# Side-chain replacements in an antibody Fv against a helix-turn-helix regulator

The starting design is an antibody Fv modelled against a helix-turn-helix transcriptional regulator from Actinomycetes.

Target sequence: MDDQLGGWGFLSNHARVLLTITRNPSARIRDIAAACHITERTATSVVSDLEQAGYLSRQRIGRRTRYTLHLEGPLRHPAESHLPVRALLEFFIAHDTDH

Starting design: VH: EVQLVQSGPEVKKPGASIKVSCRASGYNFDGYVLTWVRQAPGQGLEWMGWIWAYFGDSNSAQKFQGRVTMTTDTSTSTAYMEVRSLRSDDTAVYYCARDGPMLSPEGGLEYWGQGTLVTVSS VL: DIVMTQSPLSLPVTLGQPASISCRSSRGVDKDNYYNTLNWFQQRPGQSPRRLIHNISNRASGVPDRFSGSGSRTDFTLKISRVEAEDVGVYYCMQRYKFRATFGQGTKVEIK

Computed backbone of the complex, before any changes:
Amino acid sequence: MDDQLGGWGFLSNHARVLLTITRNPSARIRDIAAACHITERTATSVVSDLEQAGYLSRQRIGRRTRYTLHLEGPLRHPAESHLPVRALLEFFIAHDTDH
Amino acid sequence: EVQLVQSGPEVKKPGASIKVSCRASGYNFDGYVLTWVRQAPGQGLEWMGWIWAYFGDSNSAQKFQGRVTMTTDTSTSTAYMEVRSLRSDDTAVYYCARDGPMLSPEGGLEYWGQGTLVTVSS
Amino acid sequence: DIVMTQSPLSLPVTLGQPASISCRSSRGVDKDNYYNTLNWFQQRPGQSPRRLIHNISNRASGVPDRFSGSGSRTDFTLKISRVEAEDVGVYYCMQRYKFRATFGQGTKVEIK
Repeated sequence: MDDQLGGWGFLSNHARVLLTITRNPSARIRDIAAACHITERTATSVVSDLEQAGYLSRQRIGRRTRYTLHLEGPLRHPAESHLPVRALLEFFIAHDTDH
Repeated sequence: EVQLVQSGPEVKKPGASIKVSCRASGYNFDGYVLTWVRQAPGQGLEWMGWIWAYFGDSNSAQKFQGRVTMTTDTSTSTAYMEVRSLRSDDTAVYYCARDGPMLSPEGGLEYWGQGTLVTVSS
Repeated sequence: DIVMTQSPLSLPVTLGQPASISCRSSRGVDKDNYYNTLNWFQQRPGQSPRRLIHNISNRASGVPDRFSGSGSRTDFTLKISRVEAEDVGVYYCMQRYKFRATFGQGTKVEIK
């Protein structure tokens, strides 16, 4: 929890989780939780929300999960829903440090 | 249908600048990146940089930094690329191409403009 | 910085025969990472580049099935199973890393 800034942040956990999976489609729930600074239960819930909304699909390959992303769906608020969520994620990925 | 139509050929003197336009149609201009690529006579393709129409965010190859400015006008779905302080070795055909999606198996750079010949001669 | 190396740079071919162009990348490609892809372009004389293959092996819309792409990691190949007169031009491999495009030197294909 990031209370030093007045109890809120610019990105939701859903955005952070989706970014994390975009960077690593084979991420385990523990990896997602660590990268996003959330609990594994929260990460599981957020992944389920994203799947139910159609932004990702999961496939079990043996004992591991592989994600397929469906990023042409719109951003969810009417103010920016003319853009696909892909545009937001690509903006962040384009500015990642190569390391 | 996706189309990218560029401005016509130009002849410039060394030290001048050139602004090439690329008018897009047939897709959501805001949701994609435009990339600029040039080709000197008899030479290969050289990436110059990209610009994102909606965000106005851009990046250019290091050799062009400080000399190249890329802009867009979303109301006309048009991208612009300006090269300042032209030299004779800037003589090339300049192409725009649509890039994106980056995060999709469809890939990018499927659609190209017709090219704009810029000749720099003294 | 990514370096793309094509061979050969000049490829005279006989009509109806196969042709093969190699490309090596200094940065490995993983086909599951859509922001890091290996692609092939054709440029016929006097024309804009045309995308033939994206993400190693996927033919672009309208590209004849005599064109195929293969390879992995750092080593890639474009094959033309039966060269036709319209295949004359320069072929480029390109690694697209995020929105950065790095082209190989090009391979000029011409009929003997």

Heavy- and light-chain residues carry the prefixes H: and L:, target residues carry none, and numbering is sequential along each chain. All structures and binding effects described here are computed predictions, not experimental observations.

The Fv sits along the target helix from R86 to H95 and its flanking loops. CDR-H1 meets H82 and R86, while CDR-H2 covers L83, A87, E90, F91 and H95. CDR-H3 crosses the helix near E90 and reaches T22 and L71. The light chain lies mainly around I93, A94 and D98.

## 1. H:Y54W

In CDR-H2, H:Y54 rests against L83. Tryptophan is predicted to boost binding, and this mutant becomes the running best. It keeps L83 and adds H82, probably because its larger ring covers more of the loop. Elsewhere, L:R27 gains a salt bridge to D98 and H:W52 loses contact with F91.

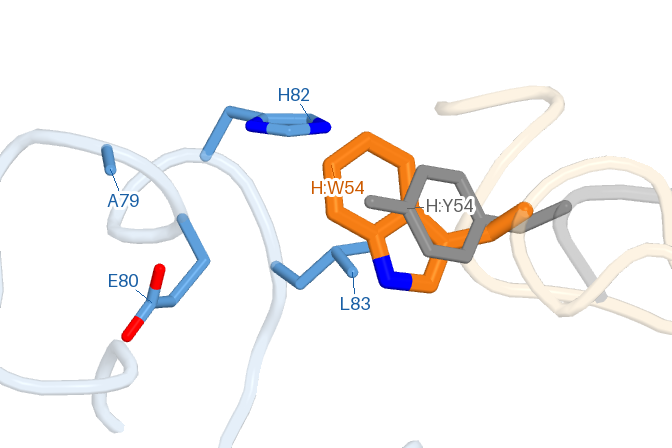
H:Y54W beside H82 and L83, with the old side chain gray, the new one orange and target residues blue. Throughout, dashed lines are the polar contacts of just the one model drawn; the discussion ignores those that don't recur across predictions.

## 2. L:Y97N

L:Y97, in CDR-L3, lies against D98 and hydrogen-bonds to it. The asparagine mutant ranks worse. It makes no lasting target contact, and both the L:K98 salt bridge to D98 and the H:G31 backbone bond to R86 disappear. Asparagine is probably too short to reach.

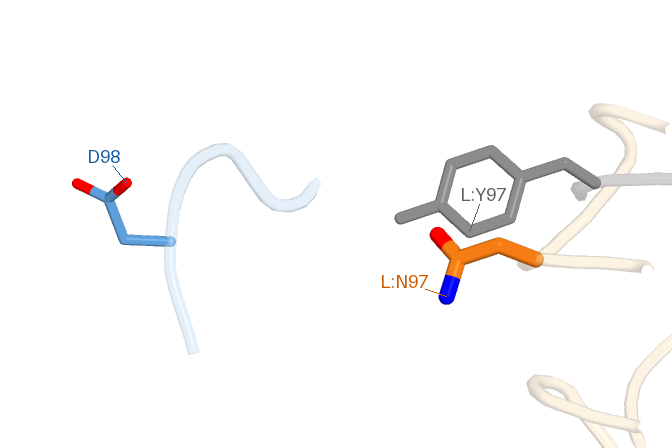
L:Y97N near D98.

## 3. H:W54Y+H:D57K

This pair restores tyrosine where H:W54 touches H82 and L83, and places lysine where H:D57 touches F91 and hydrogen-bonds to H95. It is predicted to diminish binding. No reliable pose emerges. The reversion presumably costs something, but the starting design holds a pose with tyrosine, which suggests that the charge reversal is also disruptive.

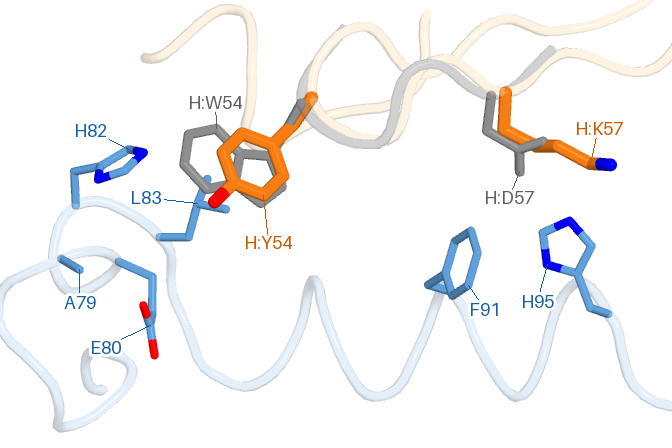
H:W54Y+H:D57K with H82, L83, F91 and H95.

## 4. H:N28G

In CDR-H1, H:N28 hydrogen-bonds to the backbone of H82. With glycine, the design ranks worse. That bond is lost, as is the one from H:G31 to R86; H:W54 trades H82 for P84, and H:W52 leaves A87. The asparagine may help align both heavy-chain loops on the target.

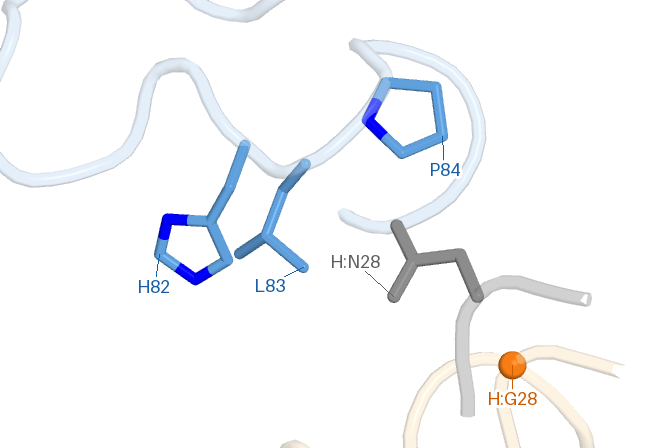
H:N28G beside H82, L83 and P84.

## 5. H:L103N

H:L103, in CDR-H3, nestles among T22, L71, L89, E90 and I93, and its backbone hydrogen-bonds to E90. Asparagine is predicted to diminish binding sharply. The complex has no dependable pose, plausibly because a polar amide suits this largely hydrophobic pocket poorly.

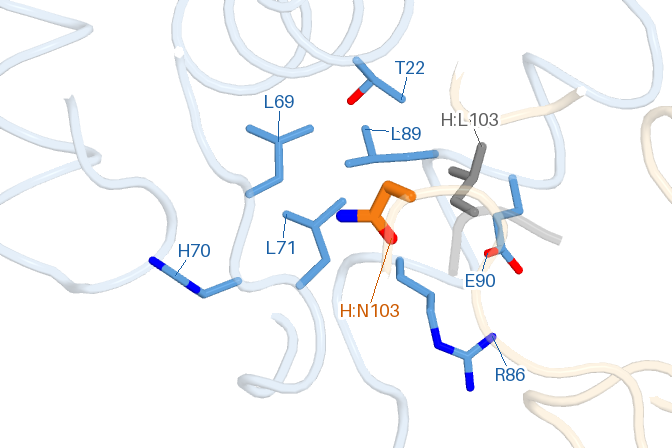
H:L103N among T22, L71, L89 and E90.

## 6. H:W54T

Threonine replaces the tryptophan that covers H82 and L83. The mutant ranks far worse, and its placement is uncertain. The order of tryptophan, then tyrosine, then threonine suggests that this site rewards a broad aromatic surface.

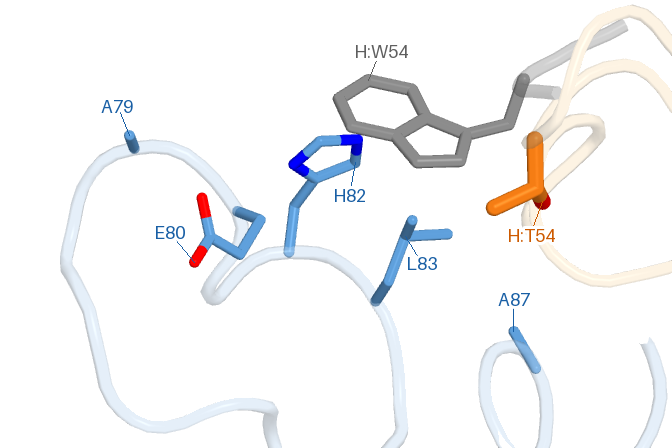
H:W54T laid onto the earlier design's pose, near H82, L83 and A87.

## 7. H:M102I

In CDR-H3, H:M102 touches E90, I93 and A94, with a backbone hydrogen bond to E90. The isoleucine mutant ranks better and becomes the running best. It retains only the E90 interactions, so the contacts do not explain the gain. A less flexible, branched side chain may steady the loop.

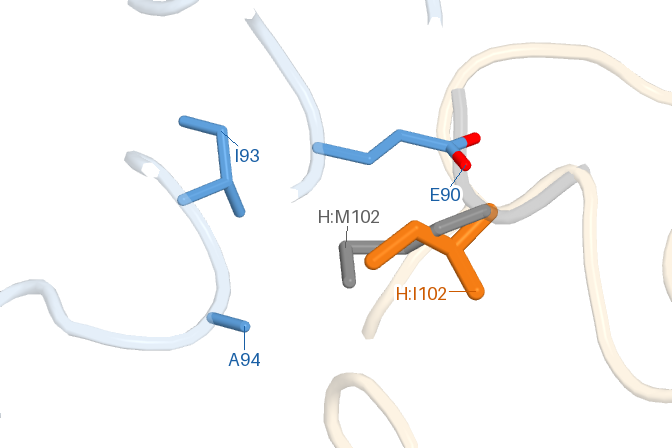
H:M102I with E90, I93 and A94.

## 8. H:P101G

The neighbouring H:P101 leans on R86. Glycine leaves predicted binding about the same and is not kept. It only grazes R86 and E90, while H:I102 picks up I93 and A94. Those gains may offset the losses, which include an H:D30 hydrogen bond to H82 and the packing of L:K98 against I93.

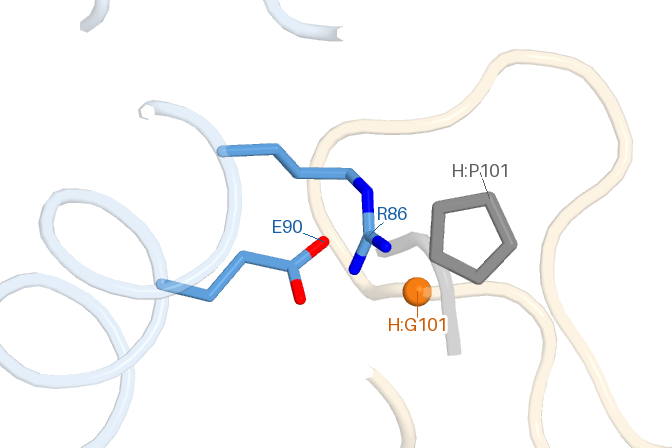
H:P101G beside R86 and E90.

## 9. L:Y97F

Phenylalanine removes the hydroxyl from L:Y97, which touches and hydrogen-bonds to D98. The ranking is essentially unchanged, and tyrosine stays. The new ring still meets D98 without the bond, although H:L103 loses I93. Together with the asparagine result, this suggests that the ring matters more than the hydroxyl.

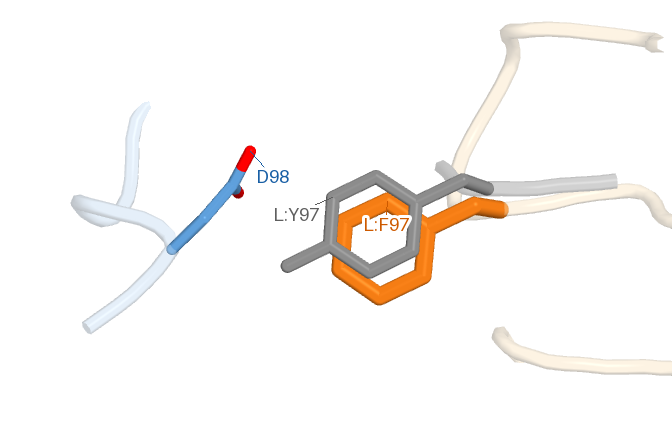
L:Y97F next to D98.

## 10. H:I102R

Arginine replaces H:I102, which rests on E90 and bonds to it through the backbone. This is predicted to diminish binding greatly, and no trustworthy pose results. Although E90 offers an opposite charge, the long, charged side chain may be hard to accommodate here.

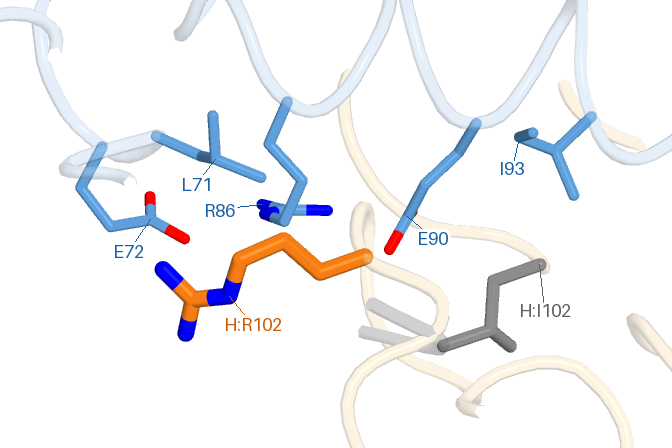
H:I102R laid onto the earlier design's pose, with L71, E72, R86, E90 and I93.

## 11. H:L103K

Lysine takes the place of leucine in the pocket formed by T22, L71, L89, E90 and I93. The mutant ranks far worse and cannot be placed with confidence. Burying a charge among mostly nonpolar groups is the likely penalty.

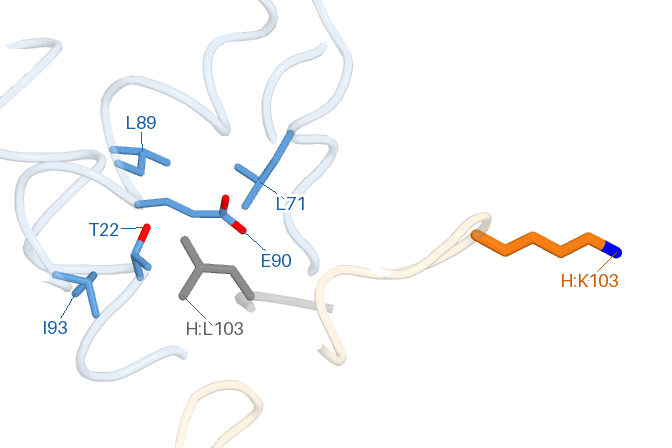
H:L103K laid onto the earlier design's pose, among T22, L71, L89, E90 and I93.

## 12. H:F55R

In CDR-H2, H:F55 lies against A87 and F91. With arginine, the design ranks far worse. Its pose is unresolved, but a charged group is probably a poor partner for this nonpolar patch of the helix.

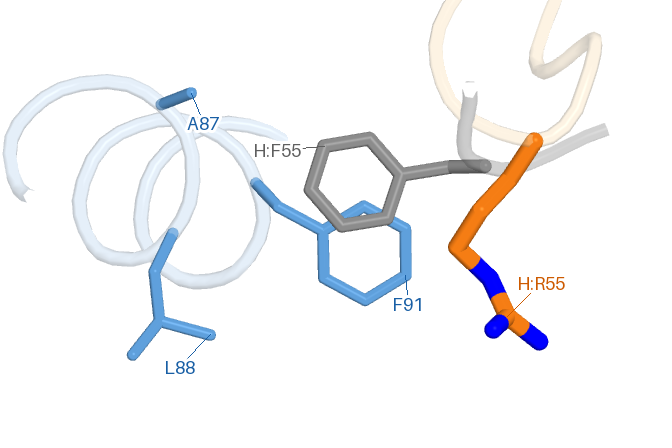
H:F55R near A87, L88 and F91.

## 13. H:L103G

Glycine removes the side chain that contacts T22, L71, L89, E90 and I93. The replacement is predicted to diminish binding severely and yields no reliable pose. Since glycine adds neither charge nor bulk, the pocket appears to need filling with a hydrophobic group.

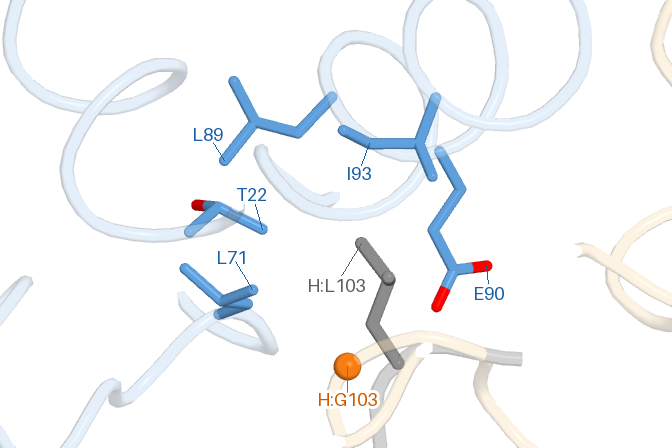
H:L103G with T22, L71, L89, E90 and I93.

## 14. H:G31A+L:A101M

H:G31, in CDR-H1, bonds to R86 through its backbone, whereas L:A101, in CDR-L3, has no persistent target contact. Together the replacements are predicted to boost binding, and both enter the running best. H:A31 keeps the bond and adds contact with P84, while L:M101 still makes no stable contact. The added methyl group against P84 is a plausible cause, but neither replacement is tested alone.

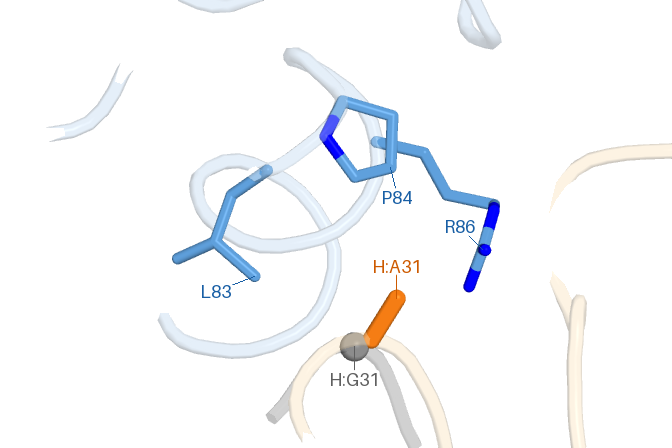
H:G31A beside L83, P84 and R86.

## 15. H:F55L+L:Y35L

Leucines replace H:F55, which touches A87 and F91, and L:Y35 of CDR-L1, which touches I93. The pair ranks far worse. H:L55 keeps only F91, and L:L35 keeps I93. Nearby, H:W54 trades H82 for A87 and H:W52 gains F91, while L:F99 loses E90. Smaller side chains may let the interface settle less favorably, though their separate effects are unknown.

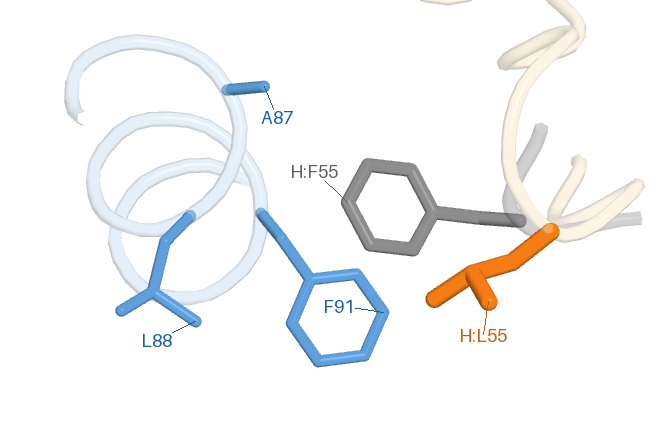
H:F55L near A87, L88 and F91.

## 16. L:F99L

In CDR-L3, L:F99 spans E90 and A94. Leucine here ranks worse. It reaches only A94; L:K98 also loses its packing and hydrogen bond with I93, and H:Y32 loses R86, although H:W52 gains F91. The ring probably helps seat this loop against the helix.

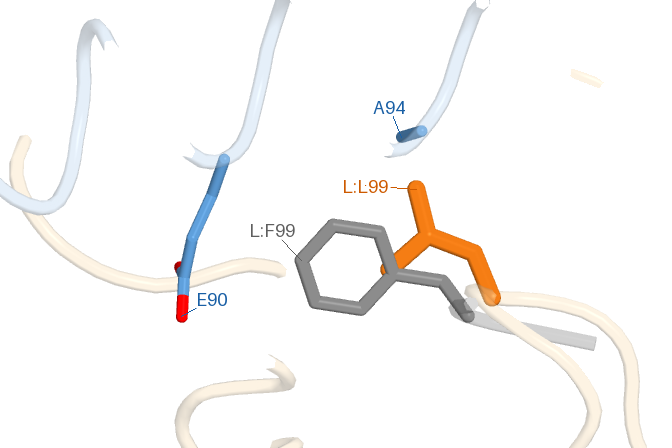
L:F99L with E90 and A94.

## 17. H:I102Y

Tyrosine replaces the isoleucine that contacts E90 and bonds to it through the backbone. The mutant ranks far worse. Both interactions survive, and only the L:K98 hydrogen bond to the I93 backbone is lost, which hardly explains so large a drop. As with arginine, excess bulk may be responsible.

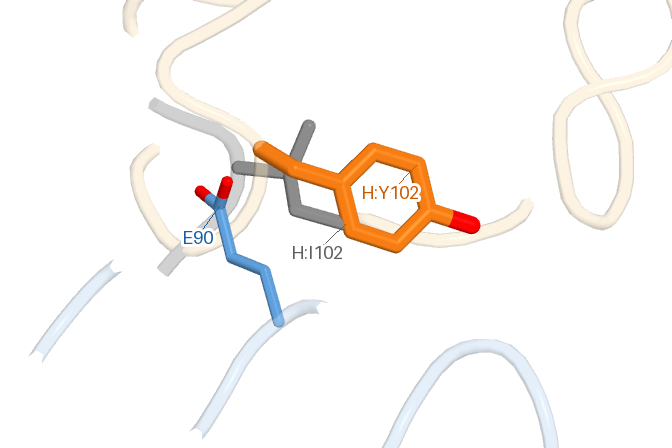
H:I102Y beside E90.

## 18. H:D57E+H:L103K

Glutamate lengthens H:D57, which meets F91 and H95, while lysine replaces H:L103 among T22, L71, L89, E90 and I93. The combination is predicted to diminish binding greatly, with no dependable pose. H:L103K alone has a similar effect in mutant 11 and could account for this, leaving the effect of glutamate unknown.

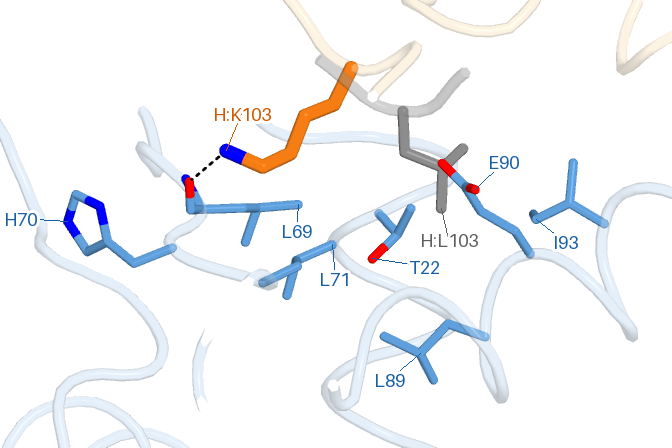
H:L103K among T22, L71, L89, E90 and I93.

## The final design and what the predictions favor

The best design overall is mutant 14, which carries H:G31A+H:Y54W+H:M102I+L:A101M. It ranks far better than the start, and its interface is predicted with moderate confidence.

Final design: VH: EVQLVQSGPEVKKPGASIKVSCRASGYNFDAYVLTWVRQAPGQGLEWMGWIWAWFGDSNSAQKFQGRVTMTTDTSTSTAYMEVRSLRSDDTAVYYCARDGPILSPEGGLEYWGQGTLVTVSS VL: DIVMTQSPLSLPVTLGQPASISCRSSRGVDKDNYYNTLNWFQQRPGQSPRRLIHNISNRASGVPDRFSGSGSRTDFTLKISRVEAEDVGVYYCMQRYKFRMTFGQGTKVEIK

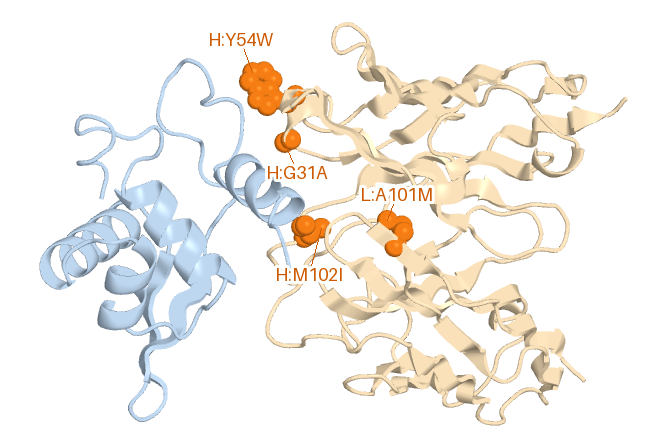
The whole final complex, with the target pale blue, the binder pale orange and side chains that differ from the start as orange spheres.

The predictions favor a binder that fills the pocket between T22, L71, L89 and I93 with leucine at H:103 and holds E90 through the CDR-H3 backbone. At H:102, a medium-sized hydrophobic residue fares best, with isoleucine ahead of methionine. Aromatic rings are favored around this centre: tryptophan at H:54 over H82 and L83, phenylalanine at H:55 against A87 and F91, phenylalanine at L:99 across E90 and A94, and tyrosine or phenylalanine at L:97 beside D98.

At the edge, the predictions support keeping asparagine at H:28 for its bond to H82. Alanine at H:31 and methionine at L:101 are supported only as a pair, and H:101 tolerates glycine. The changes to avoid, by these predictions, are a polar, charged or absent side chain at H:103, bulky residues at H:102, small substitutes for the aromatic rings, and positive charge at H:55 or, less certainly, H:57.